# Designing a minibinder against a PemK-like protein

The target is a PemK-like protein from Hydrogenophilia.

Target sequence: MKEGDVVLAPFRFMDRVEKKLRPCIVIEADAVSVKVVFITSRKVDRAFETEVVLSDAEARLIGLDRASRVDFAKRDRIPRCEVKKVIGNISALPKSRLAGMFRAAKAAGLYDD

Starting binder: QRNLRERIRLIDRILDEDEREEREGKGGGESEEERRRRRQIIKELLLSFLRILFRRIRRFQAQ

Backbone model:
């Protein structure tokens, strides 16, 4: 499991035990935890500058089943052992979407000094 | 910290030039293979940079 992997991981509710598997992109992996950005299939027809929309076809390139929105402002760190499955990697996306991810990550402050 | 900002600015400039070339087509003289090669090079640049940048840029530490 490495940076760029698309994974299924439980969404952690601080005040409850229920867990739903959500797709995420790994943006940092170390020995015990991973930092991720979340992906949703809701409201894909509108996006902030901190987000990238993937069409149905683009989403399927990385293991998703429908059009999706990658939200670089919605980040979390989760234990590595809670990652259930690697379903793809962003390397399968076309150049234009990777350029969009670079710009969305910049807008979300991931590159800030 | 300055090296990171300079690399980000370089990537931005490269992407801006690439988008202009994609839009204008450069008079259409570029071969299809050259176009595919350029797209692949830029894609690999972006992937490499995203991996490195995600790892390094926030780090001065937890405190």
């Amino acid at each position: 499991m490495k940076e760029g992997d698309v994974v299924l991981a439980p969404f952690r509710f601080m005040d409850r035990v229920e867990k739903k598997l959500r797709p995420c992109i790994v943006i940092e992996a170390d020995a015990v935890s991973v930092k991720v950005v979340f992906i949703t299939s809701r409201k894909v027809d509108r996006a902030f500058e901190t987000e990238v929309v993937l069409s149905d076809a683009e989403a399927r390139l990385i293991g998703l089943d429908r059009a999706s929105r990658v939200d670089f402002a919605k980040r979390d760190r989760i234990p590595r052992c809670e990652v259930k499955k690697v379903i793809g990697n962003i390397s399968a996306l076309p150049k234009s979407r990777l350029a969009g991810m670079f710009r969305a990550a910049k807008a979300a402050g991931l590159y800030d000094d | 910290q300055r090296n990171l900002r300079e690399r980000i600015r370089l990537i931005d400039r490269i992407l801006d030039e690439d988008e202009r070339e994609e839009r204008e087509g450069k008079g259409g003289g570029e071969s299809e293979e050259e176009r595919r090669r350029r797209r692949q090079i830029i894609k690999e640049l972006l992937l490499s940079f995203l991996r490195i940048l995600f790892r390094r840029i926030r780090r001065f530490q937890a405190q």

Every structure and outcome here comes from computational prediction, and none from an assay.

## 1. I11→M + L53→I

The binder's I11, in helix 1, rests against target F102, and its L53, in helix 2, against target Y111. With both replaced, is the binder predicted to become less sticky?

No, it is predicted to become stickier, and the variant becomes the working design, our reference until something beats it. M11 and I53 keep the same partners. Reshaped hydrophobic side chains may fit these aromatic rings better, though neither substitution can be credited alone.

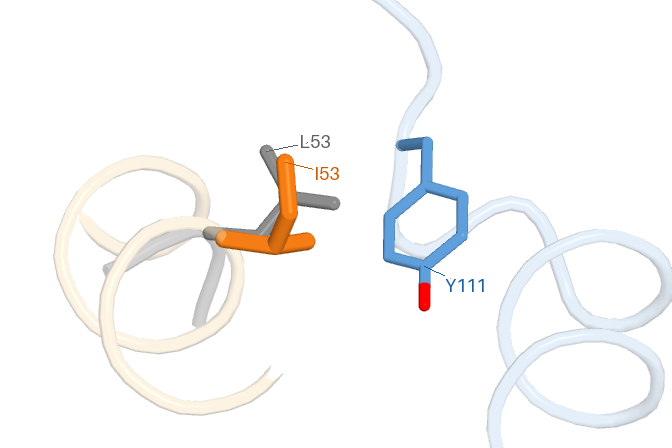
L53→I beside target Y111, with the old side chain gray, the new one orange and target residues blue. Here and below, any dashes link polar atoms that lie close in one sampled model; the description keeps to bonds found in a majority of the models.

## 2. R56→S + Q61→S

Binder R56, in helix 2, has no lasting contact with the target, while Q61, in the tail beyond it, grazes target K35. Should we expect better or worse binding?

Worse; predicted binding drops. Neither serine engages the target, and binder F60 loses touch with target D113. The tail may settle differently.

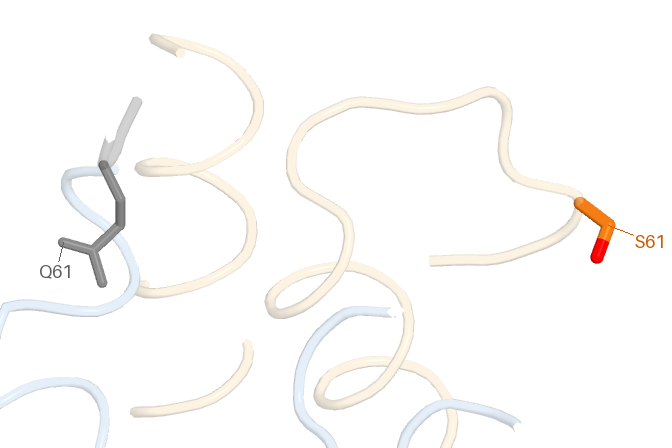
Q61→S, with the old binder overlaid on the new pose and no target residue close enough to draw.

## 3. L15→W + R39→Q

Binder L15, in helix 1, lies against target A99 and F102, and R39, in helix 2, against target K95. What is the predicted impact on binding strength?

It decreases sharply, and the binder cannot be placed reliably. Tryptophan may be too bulky for a spot against the target's helix, although losing R39 could also matter.

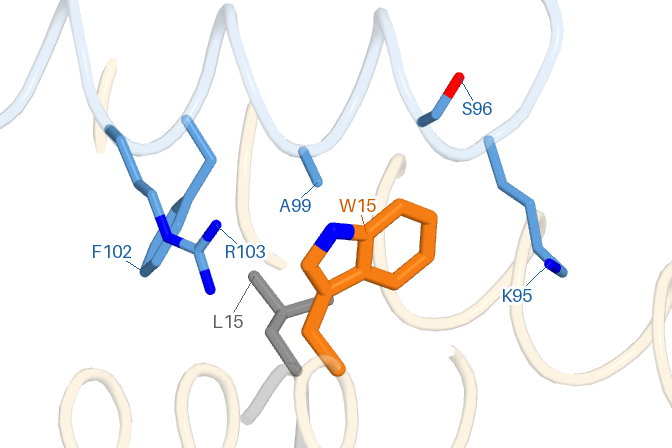
L15→W with target K95, S96, A99, F102 and R103.

## 4. I8→W + L15→I + E22→Q + I57→N

On the binder's helix 1, I8 touches target F102 and Y111, L15 touches A99 and F102, and E22 pairs with K95. In its tail, I57 meets target L110. Does the modelled binder lose stickiness?

Yes, it is predicted to be far less sticky, with no trustworthy pose. Three hydrophobic side chains change and a salt bridge loses its acid, so the blame cannot be assigned.

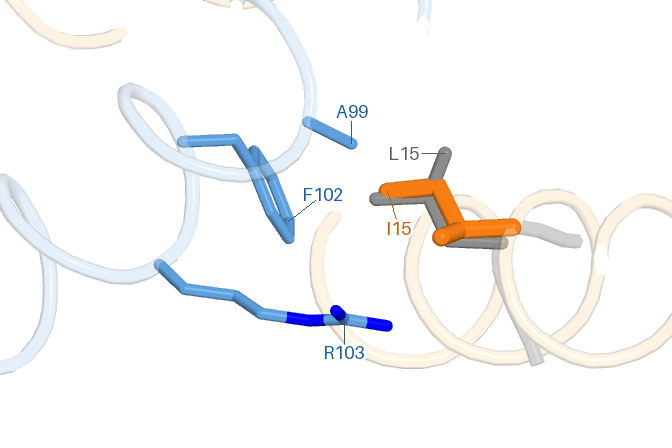
L15→I with target A99, F102 and R103.

## 5. L47→N

Binder L47, midway along helix 2, nestles among target I90, S91 and L98. Suppose we are deciding whether to order this variant: is it expected to bind better or worse?

Worse; predicted binding falls and the pose becomes uncertain. A shorter, polar side chain probably covers I90 and L98 less well.

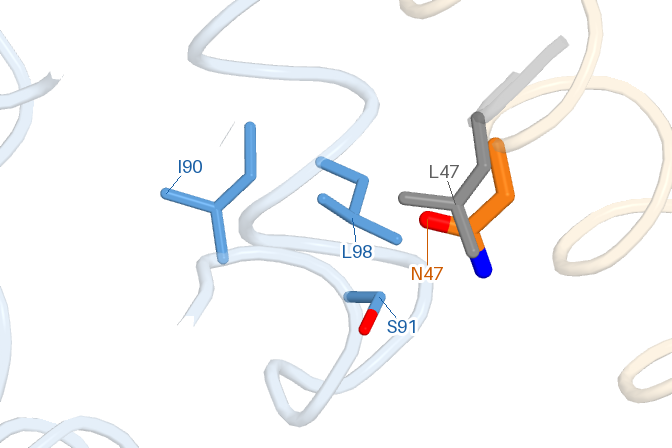
L47→N with target I90, S91 and L98.

## 6. L47→N + F49→L + I57→Q + A62→N

Binder L47 still sits among target I90, S91 and L98, while F49 leans on target F102. In the tail, I57 touches target L110 and A62 is free. How does computed binding strength respond?

It increases greatly, and all four substitutions enter the working design. N47 retains only target S91, L49 stays on F102, Q57 brushes I27, E28, K35 and L110, and N62 remains free. Binder D12 gains a salt bridge to target R103, though it also nears the like-charged D113, and binder K43 now lies against target K95.

Perhaps the smaller leucine lets the helices seat differently, or glutamine suits the partly charged edge of the site. No single substitution is shown to be responsible, but L47→N, harmful alone, is evidently acceptable in this company.

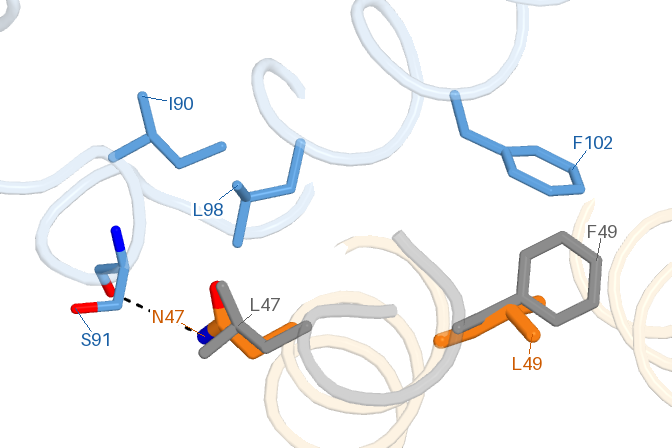
L47→N and F49→L with target I90, S91, L98 and F102.

## 7. E21→L

Binder E21, in helix 1, does not engage the target. Would you expect leucine here to make the binder less sticky?

No, the prediction is a stickier binder, and L21 joins the working design. It makes no contact either, but binder R39 now lies against target K95, and R38 approaches that same positive charge. The benefit is presumably indirect, perhaps because leucine favors a helix.

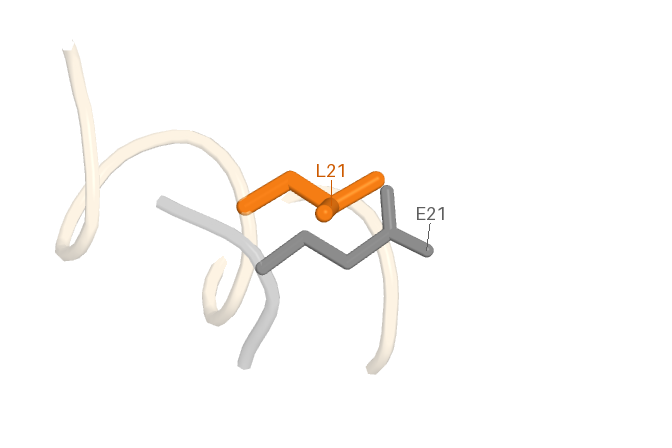
E21→L, with no target residue near enough to draw.

## 8. L15→F + L46→V

Binder L15 touches target A99, F102 and R103, and from helix 2, L46 touches target L98, A99 and F102. Is predicted binding better or worse?

Much worse, and no dependable pose emerges. Both leucines cover the same hydrophobic patch. Phenylalanine may crowd it, while valine has less reach and is less suited to a helix.

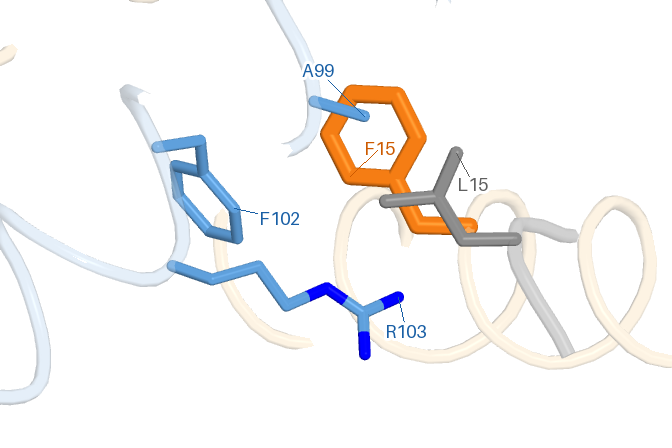
L15→F with target A99, F102 and R103.

## 9. K43→R + Q61→S

Binder K43, in helix 2, hydrogen-bonds to the backbone of target L93 and lies along K95 and L98. Binder Q61 now has no partner. What happens to modelled binding strength?

It decreases steeply. Yet R43 keeps the lysine's contacts, adds a hydrogen bond to the target's S91 backbone and touches P94, while binder L50 reaches target M101. S61 stays free. These contacts do not explain the loss.

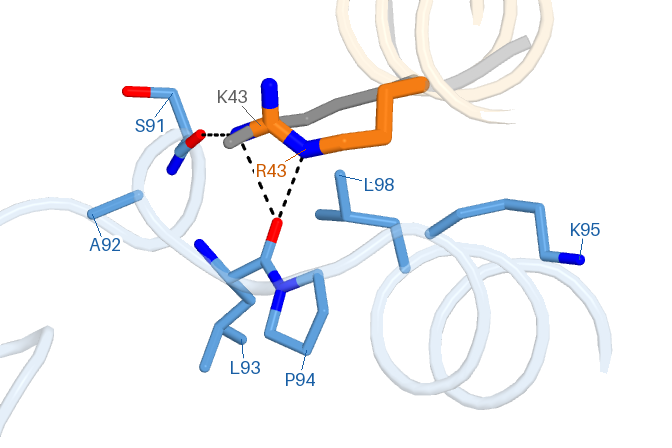
K43→R with target S91, A92, L93, P94, K95 and L98.

## 10. M11→Q + R55→Y + R59→Q + F60→V

Binder M11 rests on target F102, and R55, late in helix 2, forms a salt bridge with target E3. The tail's R59 and F60 hold nothing steadily. Does predicted stickiness fall?

Yes, drastically, and the binder's position becomes unclear. Glutamine is a more polar neighbor for F102, and tyrosine cannot balance E3's charge. Either could contribute.

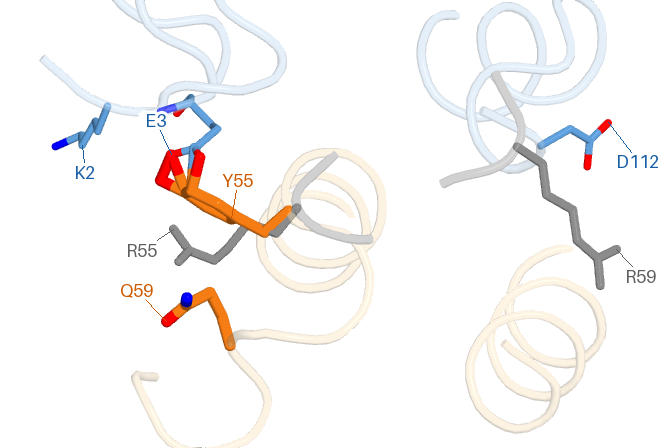
R55→Y and R59→Q with target K2, E3 and D112.

## 11. D12→E + K43→R + F60→N + N62→S

Binder D12, in helix 1, touches target F102, bridges to R103 and K106, and sits near D113. Binder K43 holds the target's L93 backbone beside K95 and L98. In the tail, F60 is free and N62 skims target R77. Is this a better or worse candidate to order?

Worse; computed binding declines. E12 keeps target F102 and K106 but loses R103, as does binder L15. R43 again adds the target's S91 backbone and P94, and neither N60 nor S62 makes contact. The longer acid may fit less well, but the arginine is also a suspect.

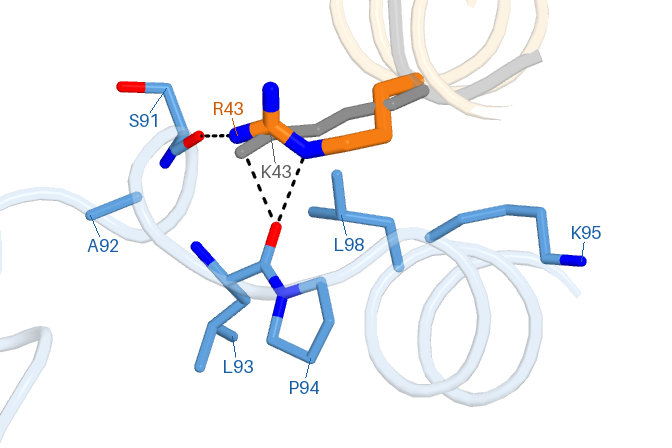
K43→R amid target S91, A92, L93, P94, K95 and L98.

## 12. K43→R

Now take this substitution alone, where the binder's lysine meets target L93, K95 and L98. What is its predicted effect on binding strength?

Predicted strength decreases markedly. R43 bonds to the target's S91 and L93 backbone and touches K95, but leaves L98. Since it kept L98 in steps 9 and 11, that cannot be the general explanation. More likely, arginine's broad, flat tip suits this spot less well than lysine's compact one. Extra hydrogen bonds do not guarantee improvement.

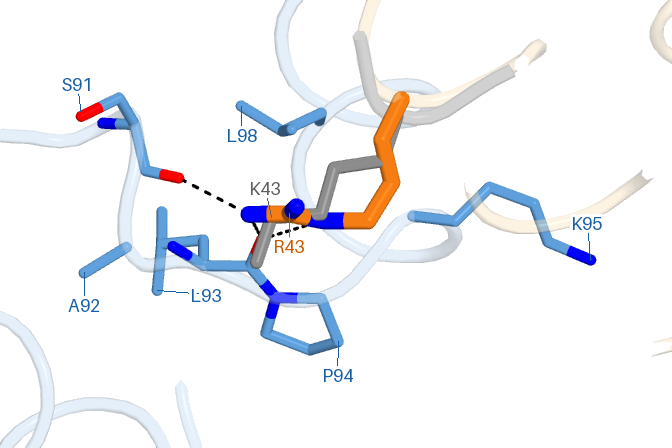
K43→R as a single substitution, with target S91, A92, L93, P94, K95 and L98.

## 13. E19→Y + K43→L + Q57→Y + Q63→I

Binder E19, in helix 1, pairs with target R103, and K43 grips the target's L93 backbone. Binder Q57 now touches target I27 and hydrogen-bonds to E28, while the terminal Q63 is free. Is the variant expected to be less sticky?

Yes, far less in the prediction, which finds no convincing pose. Tyrosine lacks E19's charge and leucine cannot make K43's hydrogen bond, so lost polar anchors are a plausible cause.

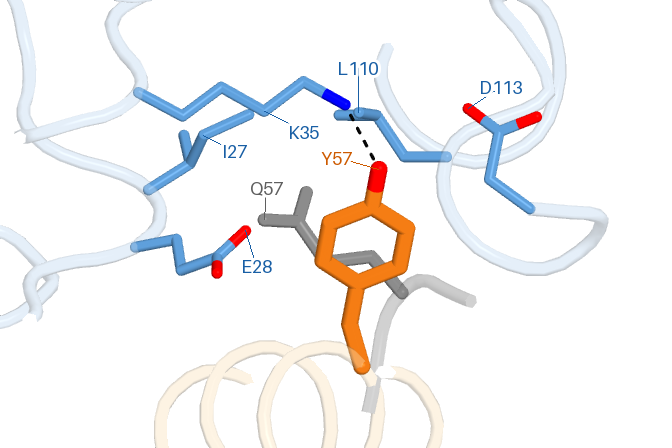
Q57→Y with target I27, E28, K35, L110 and D113.

## 14. F60→N

F60, in the binder's tail, has no regular partner on the target. Does modelled binding get better or worse?

Neither; it is predicted to be about the same, and the working design keeps F60. N60 is equally unengaged, which suggests that the drop in step 11 came from the other substitutions.

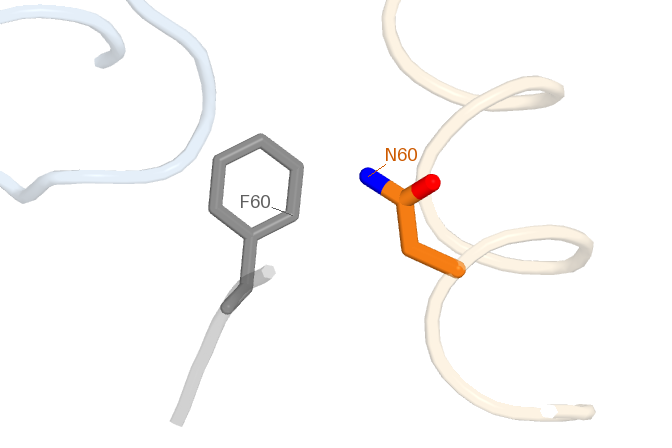
F60→N, with the old binder overlaid on the new pose and no target residue in drawing range.

## 15. I8→V

Binder I8, early in helix 1, contacts target F102, Y111 and D113. What does trimming one carbon do to computed binding strength?

It decreases. V8 still meets both aromatic residues but no longer reaches D113. Isoleucine probably fills this space more closely.

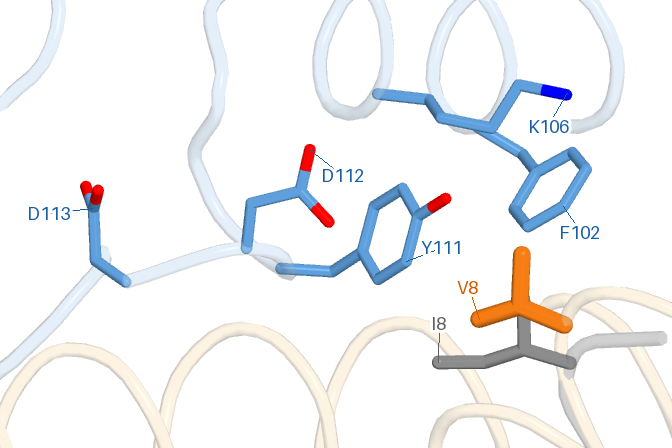
I8→V with target F102, K106, Y111, D112 and D113.

## 16. R5→Q + E19→Y + L46→Y + F54→Y

On the binder's helix 1, R5 touches target D113 and E19 pairs with R103. On its helix 2, L46 covers target L98, A99 and F102, and F54 meets E3, I27 and F72. Will the predicted binder be less sticky?

Yes, it is predicted to be much less so, and its placement is unreliable. A salt bridge is removed and hydroxyl groups enter two largely hydrophobic sites. As with valine earlier, tyrosine may be the wrong shape for position 46, but the effects cannot be separated.

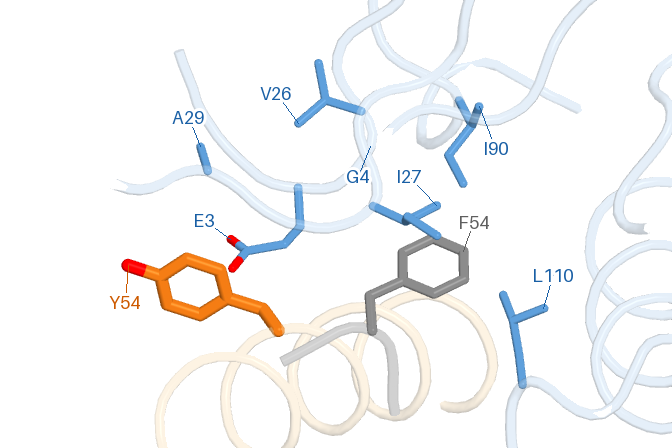
F54→Y, with the variant overlaid on the earlier design's pose, showing target E3, G4, V26, I27, A29, I90 and L110.

## 17. R56→S

Binder R56, near the end of helix 2, still has no steady hold on the target. Should we expect serine to bind better or worse?

Neither; predicted binding is essentially unchanged, and R56 stays. S56 makes no contact either. This points toward Q61→S as the trouble in step 2, although the working design has changed since then.

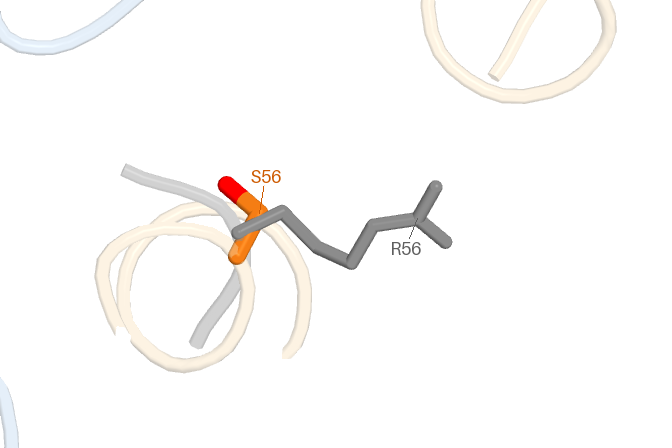
R56→S, with no target residue close enough to show.

## 18. Q40→A

Binder Q40 sits in helix 2 without engaging the target. What impact on binding strength is predicted?

Predicted strength decreases. A40 also makes no contact, but neighboring R39 slips off target K95, and binder K43 adds a hydrogen bond to the target's S91 backbone. A small shift of helix 2 may be responsible.

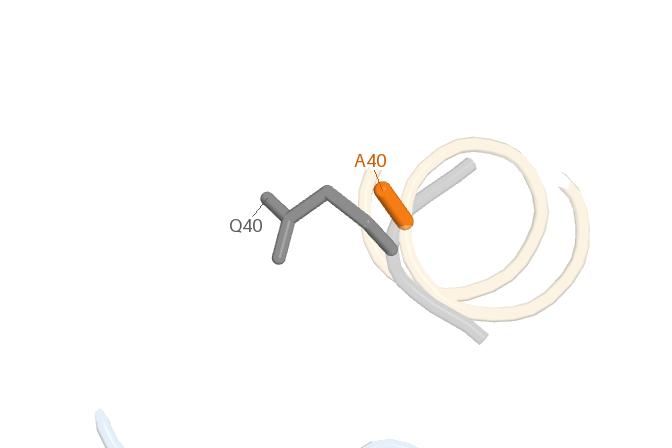
Q40→A, with no target residue nearby to draw.

## What this target wants

The best design is the one reached in step 7, carrying I11→M + E21→L + L47→N + F49→L + L53→I + I57→Q + A62→N. It has a confidently modelled interface and far better predicted binding than the start.

Final binder: QRNLRERIRLMDRILDEDERLEREGKGGGESEEERRRRRQIIKELLNSLLRIIFRRQRRFQNQ

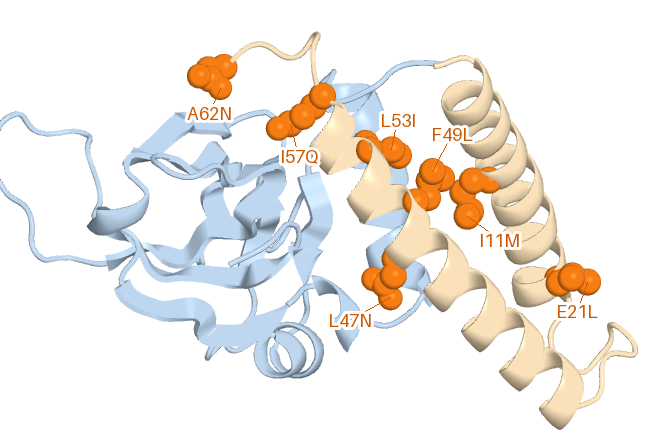
The final complex, with the target pale blue, the binder pale orange and side chains that differ from the start as orange spheres.

The predictions favor a close-fitting hydrophobic face around target F102, extending to L98, A99 and Y111. The binder supplies it with aliphatic side chains: I8, M11, L15, L46, L49, L50 and I53. Its F54 adds an aromatic ring against target I27 and F72.

Around that core, they favor matching charges. Binder D12, D16 and E19 meet target R103, with D12 also reaching K106. Binder D18 and E22 meet target K95, and binder R55 meets target E3. Position 43 does best as lysine, bonded to the target's L93 backbone. Polar N47 and Q57 fit beside target S91 and E28 respectively, though they helped only as part of a group.

The clearest substitutions to avoid are K43→R, I8→V, Q40→A and unaccompanied L47→N. Replacing L15 or L46, or removing salt bridges, always lowered predicted binding, but always alongside other substitutions. Binder positions 56 and 60 tolerate the small polar residues tried, while 21 and 40 show that a residue can matter to the prediction without touching the target.